The target is a bacterial protein with a cyclophilin TM1367-like domain. The nanobody (VHH) is modelled against a site where aromatic side chains sit among loops rich in glycine and proline.

Target sequence: MVRRITITAGKARFEARANRWGGEIYFAIPVEAGVETGACEVVQAGEIGYWPPGSAFCIFFGRTPASEGEEIRAASAVNIVGRIEGGLDELWNVPNGAKISLRELSESLG

Starting nanobody: QVQLVESGGGLVQAGGSLRLSCAASGRTSSIASMGWFRQAPGKERDIVAAIMDFDSFTYYADSVKGRFTISRDNAKNTVYLQMNSLKPEDTAVYYCNAEDEYYTTESDLFSWGQGTQVTVSS

Backbone model:
Amino acid sequence: MVRRITITAGKARFEARANRWGGEIYFAIPVEAGVETGACEVVQAGEIGYWPPGSAFCIFFGRTPASEGEEIRAASAVNIVGRIEGGLDELWNVPNGAKISLRELSESLG
Amino acid sequence: QVQLVESGGGLVQAGGSLRLSCAASGRTSSIASMGWFRQAPGKERDIVAAIMDFDSFTYYADSVKGRFTISRDNAKNTVYLQMNSLKPEDTAVYYCNAEDEYYTTESDLFSWGQGTQVTVSS
């Protein structure tokens, strides 16, 4: 099952198809940004990053082809922008090409 | 299970070109992505380039952008790395990688080839 991802910017609704890269799911978003101070190549499980080379929203939950040992490593530095609430095990069942939708979850604040 | 065999490495002078090939065999119908990594002596293995089936997105490390081109022939289950304007810093063992779209354990997540040596002399 695709987990709901909370975004704090705007009320825009966005749909995409997932790309899998080991323990990472990513997809392009209509945001352009460069590498920020504090960007990381090695990340923590459940972290959400923005990856400038692909203008991509990235969800990390396990080892990738770039990882050494048990570390979770992006292809290159990502801007950390958030973290998933909840468990990560179900993310391993998300196949390449799975439909992803993003939207603001305003009720969670109320 | 997927087996990967790299070829096309060798010794070349700086400024020269090489084309690496990586042929996949076995259970190839579930390959989601393929890419190239390299490891120089005393260094960790680094990504060089990757290509994804779904949206044909390609990624290149900054150190090779503009000089290397990754491509894929899906009919042959083969990925290529065209390496132009080679520099001594490109000297490394180059490894092909493939990711299965469906996997049974985390240890089955990635398949790696044995590697092919590229040596660039000045």
């Amino acid at each position: 099952m695709v987990r709901r991802i909370t975004i704090t910017a705007g009320k825009a609704r966005f749909e995409a198809r997932a790309n899998r890269w080991g323990g990472e799911i990513y997809f392009a978003i209509p945001v352009e940004a460069g590498v920020e101070t504090g960007a990381c190549e090695v990340v923590q499980a459940g972290e959400i990053g923005y990856w400038p080379p692909g203008s991509a929203f990235c969800i990390f939950f396990g080892r990738t082809p770039a990882s050494e040992g048990e570390e979770i490593r992006a292809a290159s530095a990502v801007n950390i922008v958030g973290r998933i609430e909840g468990g990560l095990d179900e993310l391993w069942n998300v196949p390449n090409g799975a439909k992803i939708s993003l939207r603001e979850l305003s009720e969670s604040l109320g | 299970q997927v087996q990967l065999v790299e070829s096309g490495g060798g010794l070349v002078q700086a400024g020269g070109s090489l084309r690496l090939s990586c042929a996949a065999s076995g259970r190839t119908s579930s390959i989601a992505s393929m890419g190239w990594f390299r490891q120089a002596p005393g260094k960790e293995r680094d990504i060089v380039a990757a290509i994804m089936d779904f949206d044909s997105f390609t990624y290149y490390a900054d150190s090779v952008k503009g000089r290397f081109t990754i491509s894929r022939d899906n009919a042959k289950n083969t990925v290529y790395l065209q390496m132009n304007s080679l520099k001594p810093e490109d000297t490394a063992v180059y490894y092909c990688n493939a990711e299965d779209e469906y996997y049974t354990t985390e240890s089955d997540l990635f398949s790696w080839g044995q590697g092919t040596q590229v040596t660039v002399s000045s």

All structures and outcomes here are computed predictions, unverified by measurement. Numbering is sequential along each chain, not by an antibody scheme.

At the start, CDR2 covers target W21, Y26 and W51, while CDR3 reaches target G22, R63 to P65, W92 and N96. Substitutions are always in the binder, and each variant is made from the parent, the best design so far.

## Variant 1

Per the predictions, Y59→R/Y103→W appears to compromise binding severely. In the parent, Y59 rests against target W51, P53 and A75, and Y103 hydrogen-bonds to the backbone of target W92. The variant has no reliable pose, so the damage could lie at either patch.

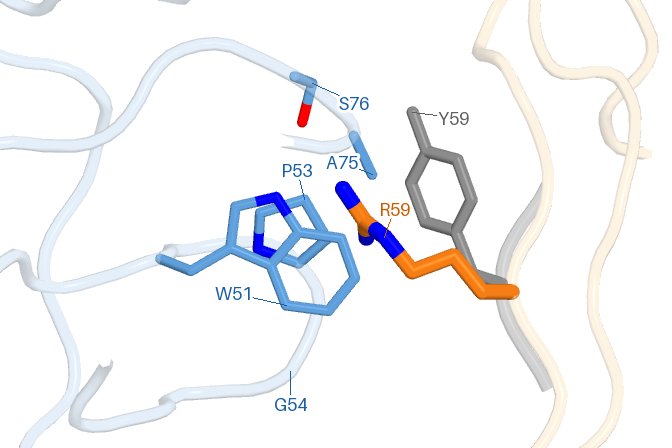
Y59→R laid onto the parent's pose near target W51, P53 and A75, with the old side chain gray, the new one orange and target residues blue. Only one of the repeated predictions is pictured each time, with dashes for its possible hydrogen bonds; a bond that most other predictions lack is treated as absent in the text.

## Variant 2

Provided M52→F/E101→G is present, the binder's hold is expected to tighten greatly. F52 keeps methionine's contacts with target W21 and Y26 and adds W51, plausibly because a ring fits this aromatic cluster better. G101 replaces packing against target N96 with a backbone-to-backbone hydrogen bond. Either could drive the gain, and both carry forward in the new parent.

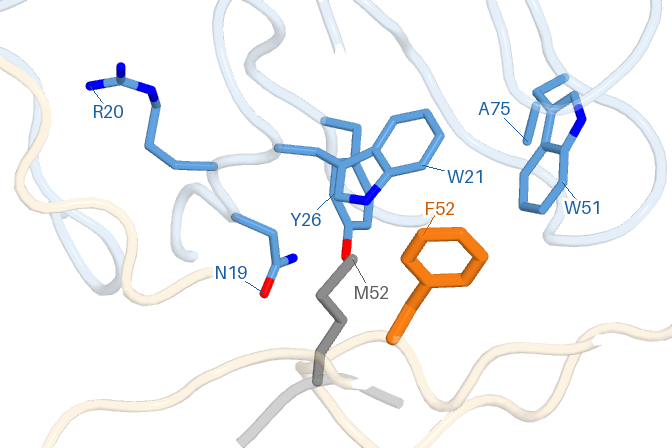
M52→F beside target W21, Y26 and W51.

## Variant 3

Introduced into the parent, N97→S/T104→F produces a large predicted loss in binding. The shorter S97 loses target P65, while F104, like threonine, only grazes target W92 and N93. The pose shifts and binder F37 also leaves that proline, suggesting that the packing around it matters.

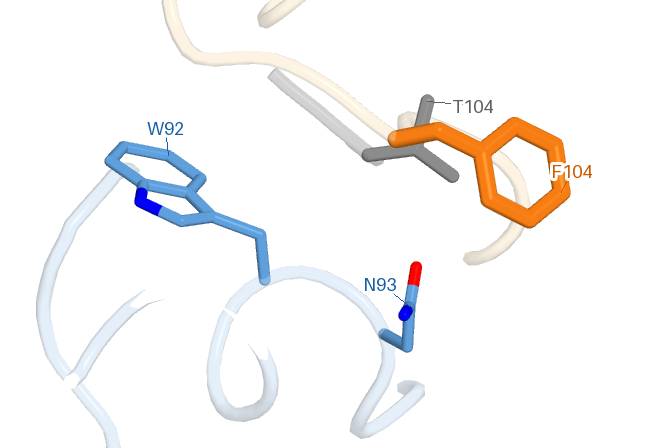
T104→F near target W92 and N93.

## Variant 4

The model says F57→L/F110→Q weakens the interface sharply. L57 keeps target W51 and G54 but loses P53. Binder F110 spans target G22, R63, T64 and P65, whereas Q110 retains only the proline. Both changes remove a flat ring that probably suits these loop surfaces.

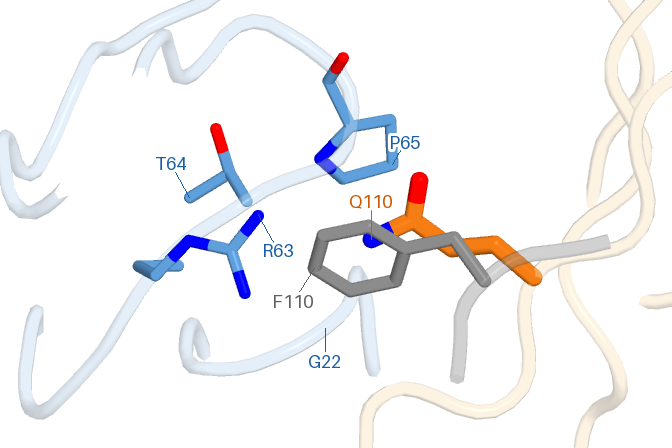
F110→Q beside target G22, R63, T64 and P65.

## Variant 5

Note on Y59→Q/Y102→R: predicted binding goes far down. No dependable pose emerges. The parent's Y59 lies against target W51 and P53 while its Y102 has no steady contact, making position 59 the likelier culprit, though the added charge could contribute.

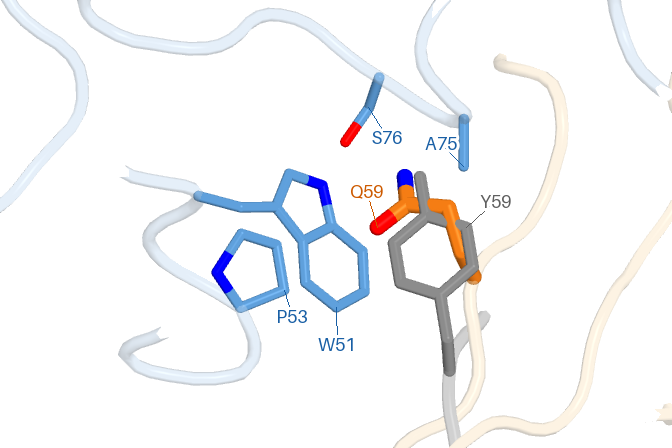
Y59→Q near target W51 and P53.

## Variant 6

As computed, F57→Y/F110→W appears to compromise binding. Both rings keep their contacts, and Y57 adds a hydrogen bond to the backbone of target P53. However, binder E99 loses target P65, and binder Y103 loses target G22 and W92. The bulkier tryptophan may be displacing neighbouring parts of CDR3.

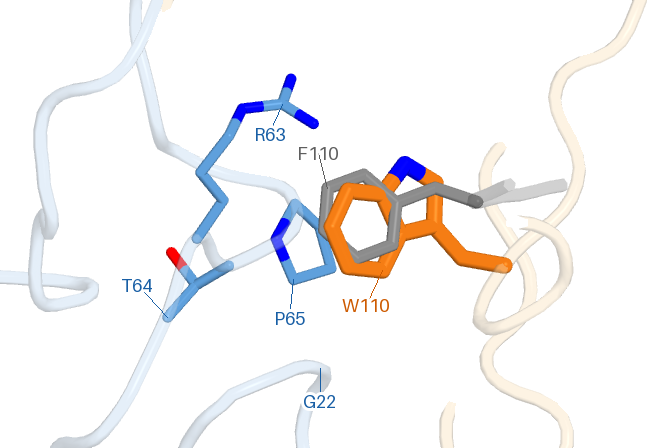
F110→W beside target G22 and R63 to P65.

## Variant 7

With G101→S/T105→A present, the modelled hold loosens. S101 still touches target N96 but lacks the backbone hydrogen bond, while A105 gives up only a glancing contact with target W92. Glycine may permit a backbone geometry that neither serine nor the original glutamate adopts easily.

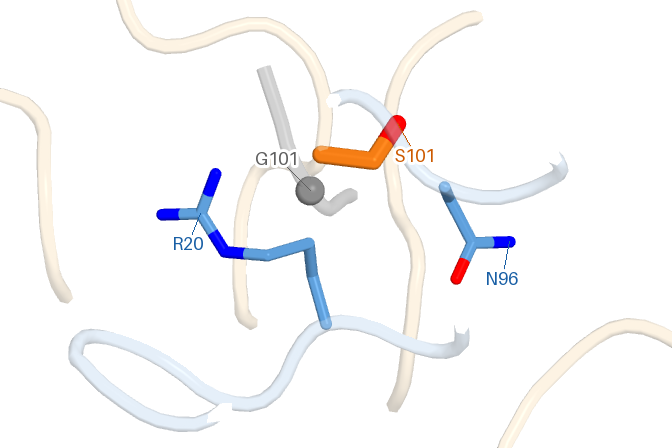
G101→S near target R20 and N96.

## Variant 8

In the parent background, F57→Y/F110→L produces a steep loss in predicted binding. The model cannot place this variant confidently. Y57 is compatible with a pose when paired with W110, which points toward leucine being a poor replacement for the ring against target R63 to P65.

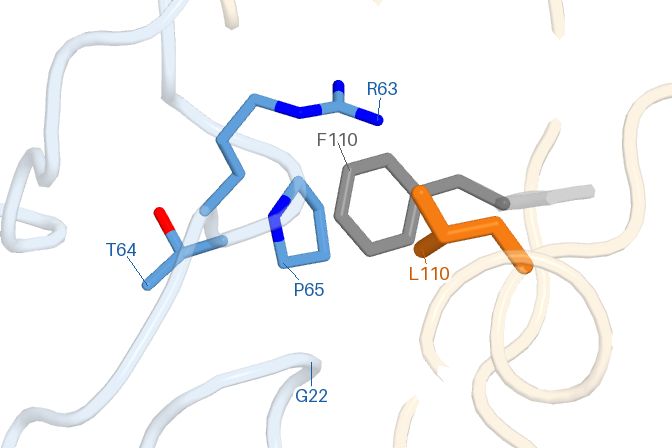
F110→L with target G22, R63, T64 and P65.

## Variant 9

The model says F52→E/T104→L greatly weakens the interface. There is no trustworthy pose to inspect, but putting a carboxylate among target W21, Y26 and W51 would probably cost both packing and hydration. Binder T104 is peripheral in the parent, so its replacement is the weaker suspect.

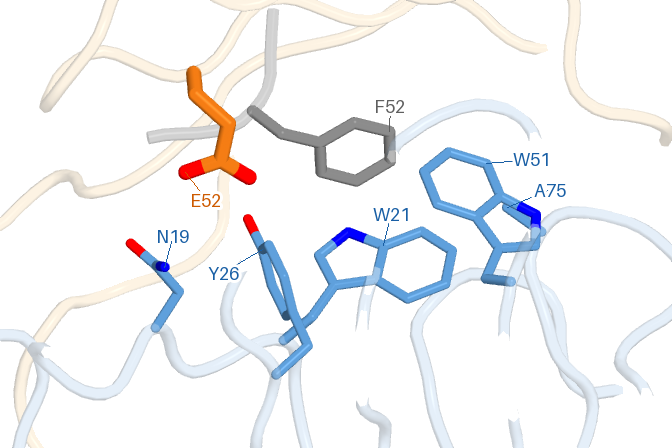
F52→E laid onto the parent's pose among target W21, Y26 and W51.

## Variant 10

Note on F54→R/E99→D: predicted binding stays about level. R54 trades contact with target R17 for packing and hydrogen bonds with target N19. D99 keeps target W21, loses P65 and hydrogen-bonds to the backbone of G22. The gains and losses may cancel, and the parent is kept.

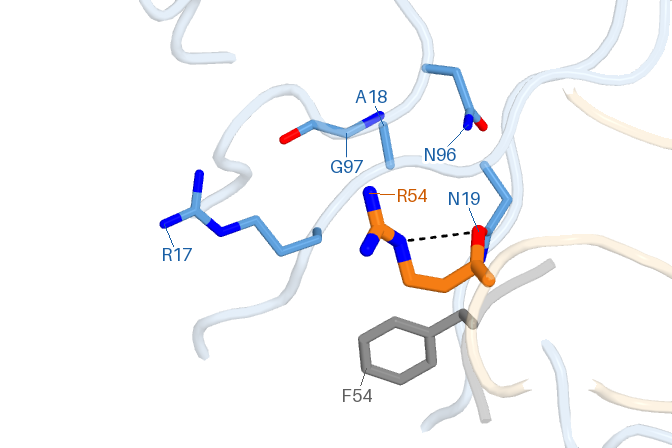
F54→R near target R17 and N19.

## Variant 11

Per the model, F57→W/F110→I appears to compromise binding badly. Tryptophan adds bulk beside target W51 and P53, and branched isoleucine replaces the ring over target P65. Either might fit poorly, but without a reliable pose the contacts cannot say.

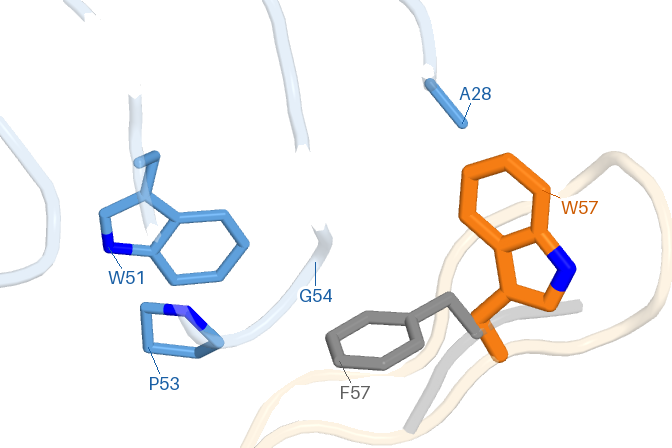
F57→W laid onto the parent's pose near target W51, P53 and G54.

## Variant 12

Provided D53→E/F54→L is present, the hold is predicted to loosen. Binder D53 hydrogen-bonds to target N96 and, through its backbone, to target Y26. E53 has no steady contact despite the same charge, so length may matter here. L54 touches target N19 and G97 as well as R17, but binder F52 loses target W51.

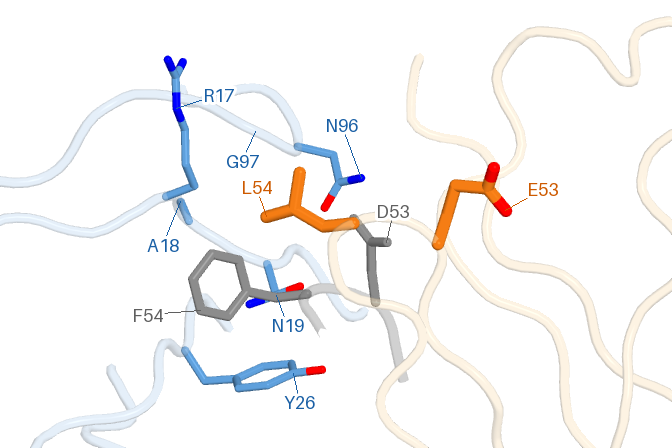
D53→E/F54→L near target R17, N19, Y26 and N96.

## Variant 13

Introduced into the parent, Y59→L/Y103→G produces a large computed loss in binding. L59 keeps target W51 but exchanges P53 for A75. Binder Y103 makes a backbone hydrogen bond to target R20 and lies against target G22 and W92, whereas G103 hardly engages the surface. Glycine may leave this stretch too flexible.

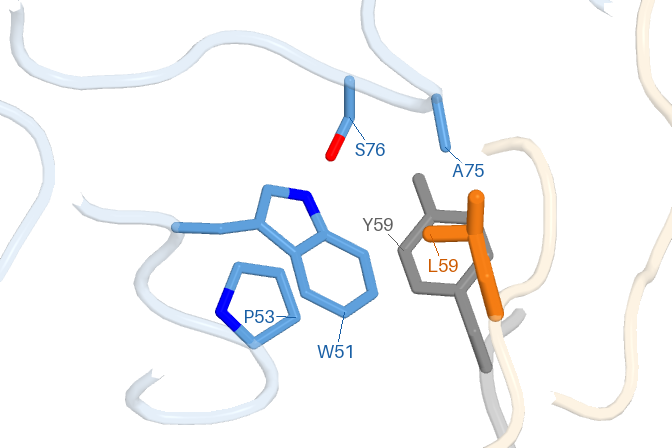
Y59→L beside target W51, P53 and A75.

## Variant 14

The model says T105→I/F110→Y weakens the interface severely. Binder position 105 only brushes target W92 either way. Y110 keeps target G22 and P65 but loses R63 and T64, hinting that even an added hydroxyl changes how the ring sits.

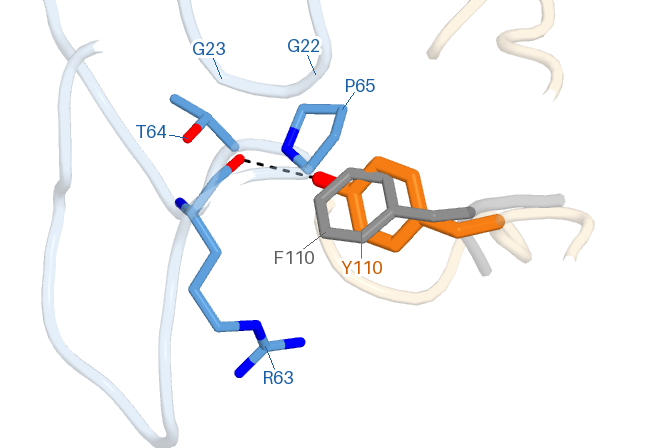
F110→Y near target G22, R63, T64 and P65.

## Variant 15

Note on A32→V/T104→V: modelled binding goes down. V32 meets target N96 as alanine does, and V104 loses a faint contact with target W92 and N93. Those changes explain little. The cost may be indirect, since binder E99 loses target P65 and binder Y103 loses target G22 and W92.

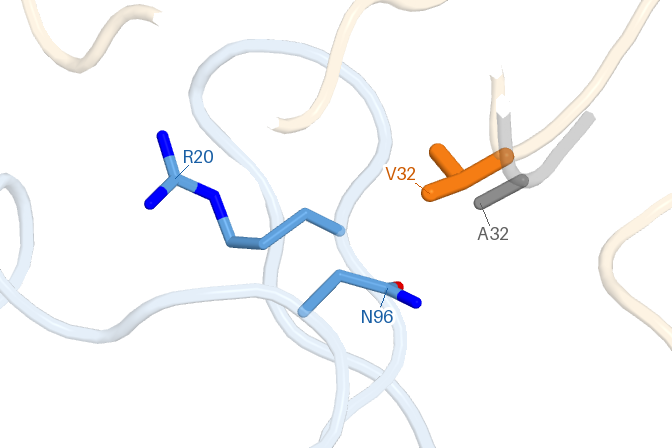
A32→V beside target R20 and N96.

## Variant 16

As modelled, Y103→H/F110→V appears to compromise binding. H103 preserves tyrosine's contacts with target R20, G22 and W92. The small V110 reaches only target P65, which binder N97 no longer touches. A new salt bridge from binder E44 to target R73 apparently does not compensate.

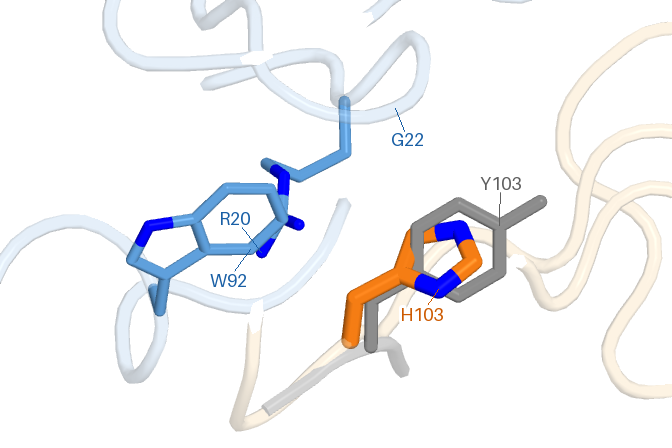
Y103→H with target R20, G22 and W92.

## Variant 17

With A32→F/F110→Y present, the hold is expected to loosen greatly. F32 adds contact with target R20, and Y110 swaps packing against target R63 for a hydrogen bond to its backbone. Although binder E44 gains a salt bridge to target R73, binder N97 and E99 both lose target P65, which may outweigh the additions.

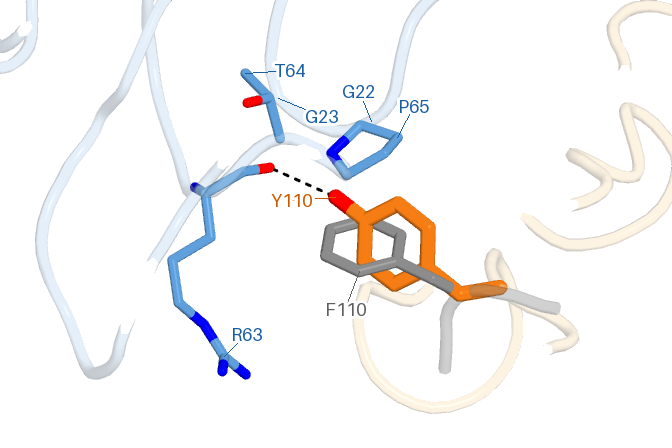
F110→Y beside target G22 and R63 to P65.

## Variant 18

Introduced into the parent, E99→D/Y103→K produces a predicted gain in binding, and both substitutions are kept. D99 holds target W21 and exchanges P65 for a hydrogen bond to the G22 backbone. K103 gives up tyrosine's packing but retains its backbone hydrogen bond to target R20. Elsewhere, binder S33 gains a hydrogen bond to target W21, and binder Y102 reaches target P95.

E99→D is about neutral when paired with F54→R, so the benefit may come from K103 or the combination, or R54 may mask a benefit of D99.

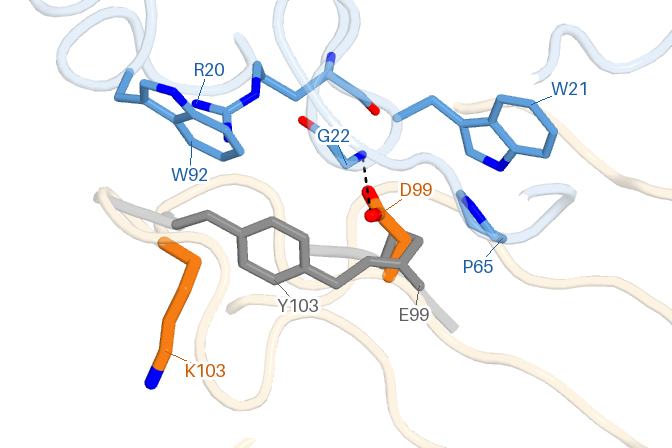
E99→D/Y103→K near target R20, W21, G22, P65 and W92.

## The final design

The best design is variant 18, carrying M52→F/E99→D/E101→G/Y103→K and predicted to bind far better than the start.

Final sequence: QVQLVESGGGLVQAGGSLRLSCAASGRTSSIASMGWFRQAPGKERDIVAAIFDFDSFTYYADSVKGRFTISRDNAKNTVYLQMNSLKPEDTAVYYCNADDGYKTTESDLFSWGQGTQVTVSS

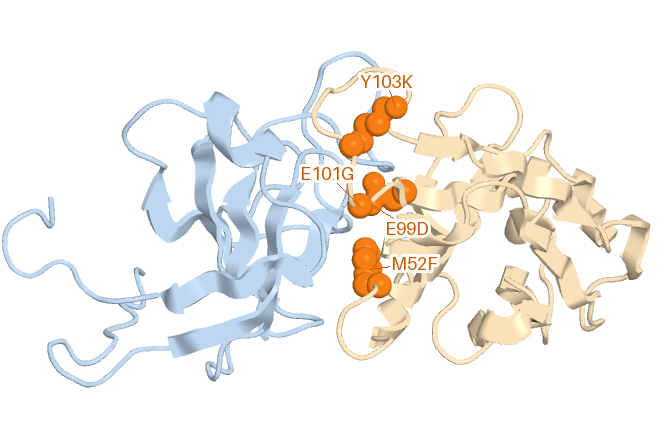
The final complex, with the target pale blue, the binder pale orange and side chains that differ from the start as orange spheres.

## What this target wants

The predictions favor aromatic binder residues on two patches: F52, F57 and Y59 across target W21, Y26, W51 and P53, and F110 across target G22 and R63 to P65. Binder F37 and N97 also support that last proline. Every variant replacing F110 fares worse, even with another aromatic, although each carries a second substitution.

Around those patches, the model favors short binder residues that hydrogen-bond: D53 and G101 with target N96, and D99 with target G22. At binder position 103, lysine can replace the ring while keeping the backbone bond to target R20.

The predictions argue against putting charge into the aromatic cluster, removing the ring at binder position 59, or adding a side chain at 101. They also suggest that an extra hydrogen bond or salt bridge may not repay disturbed packing around binder F110.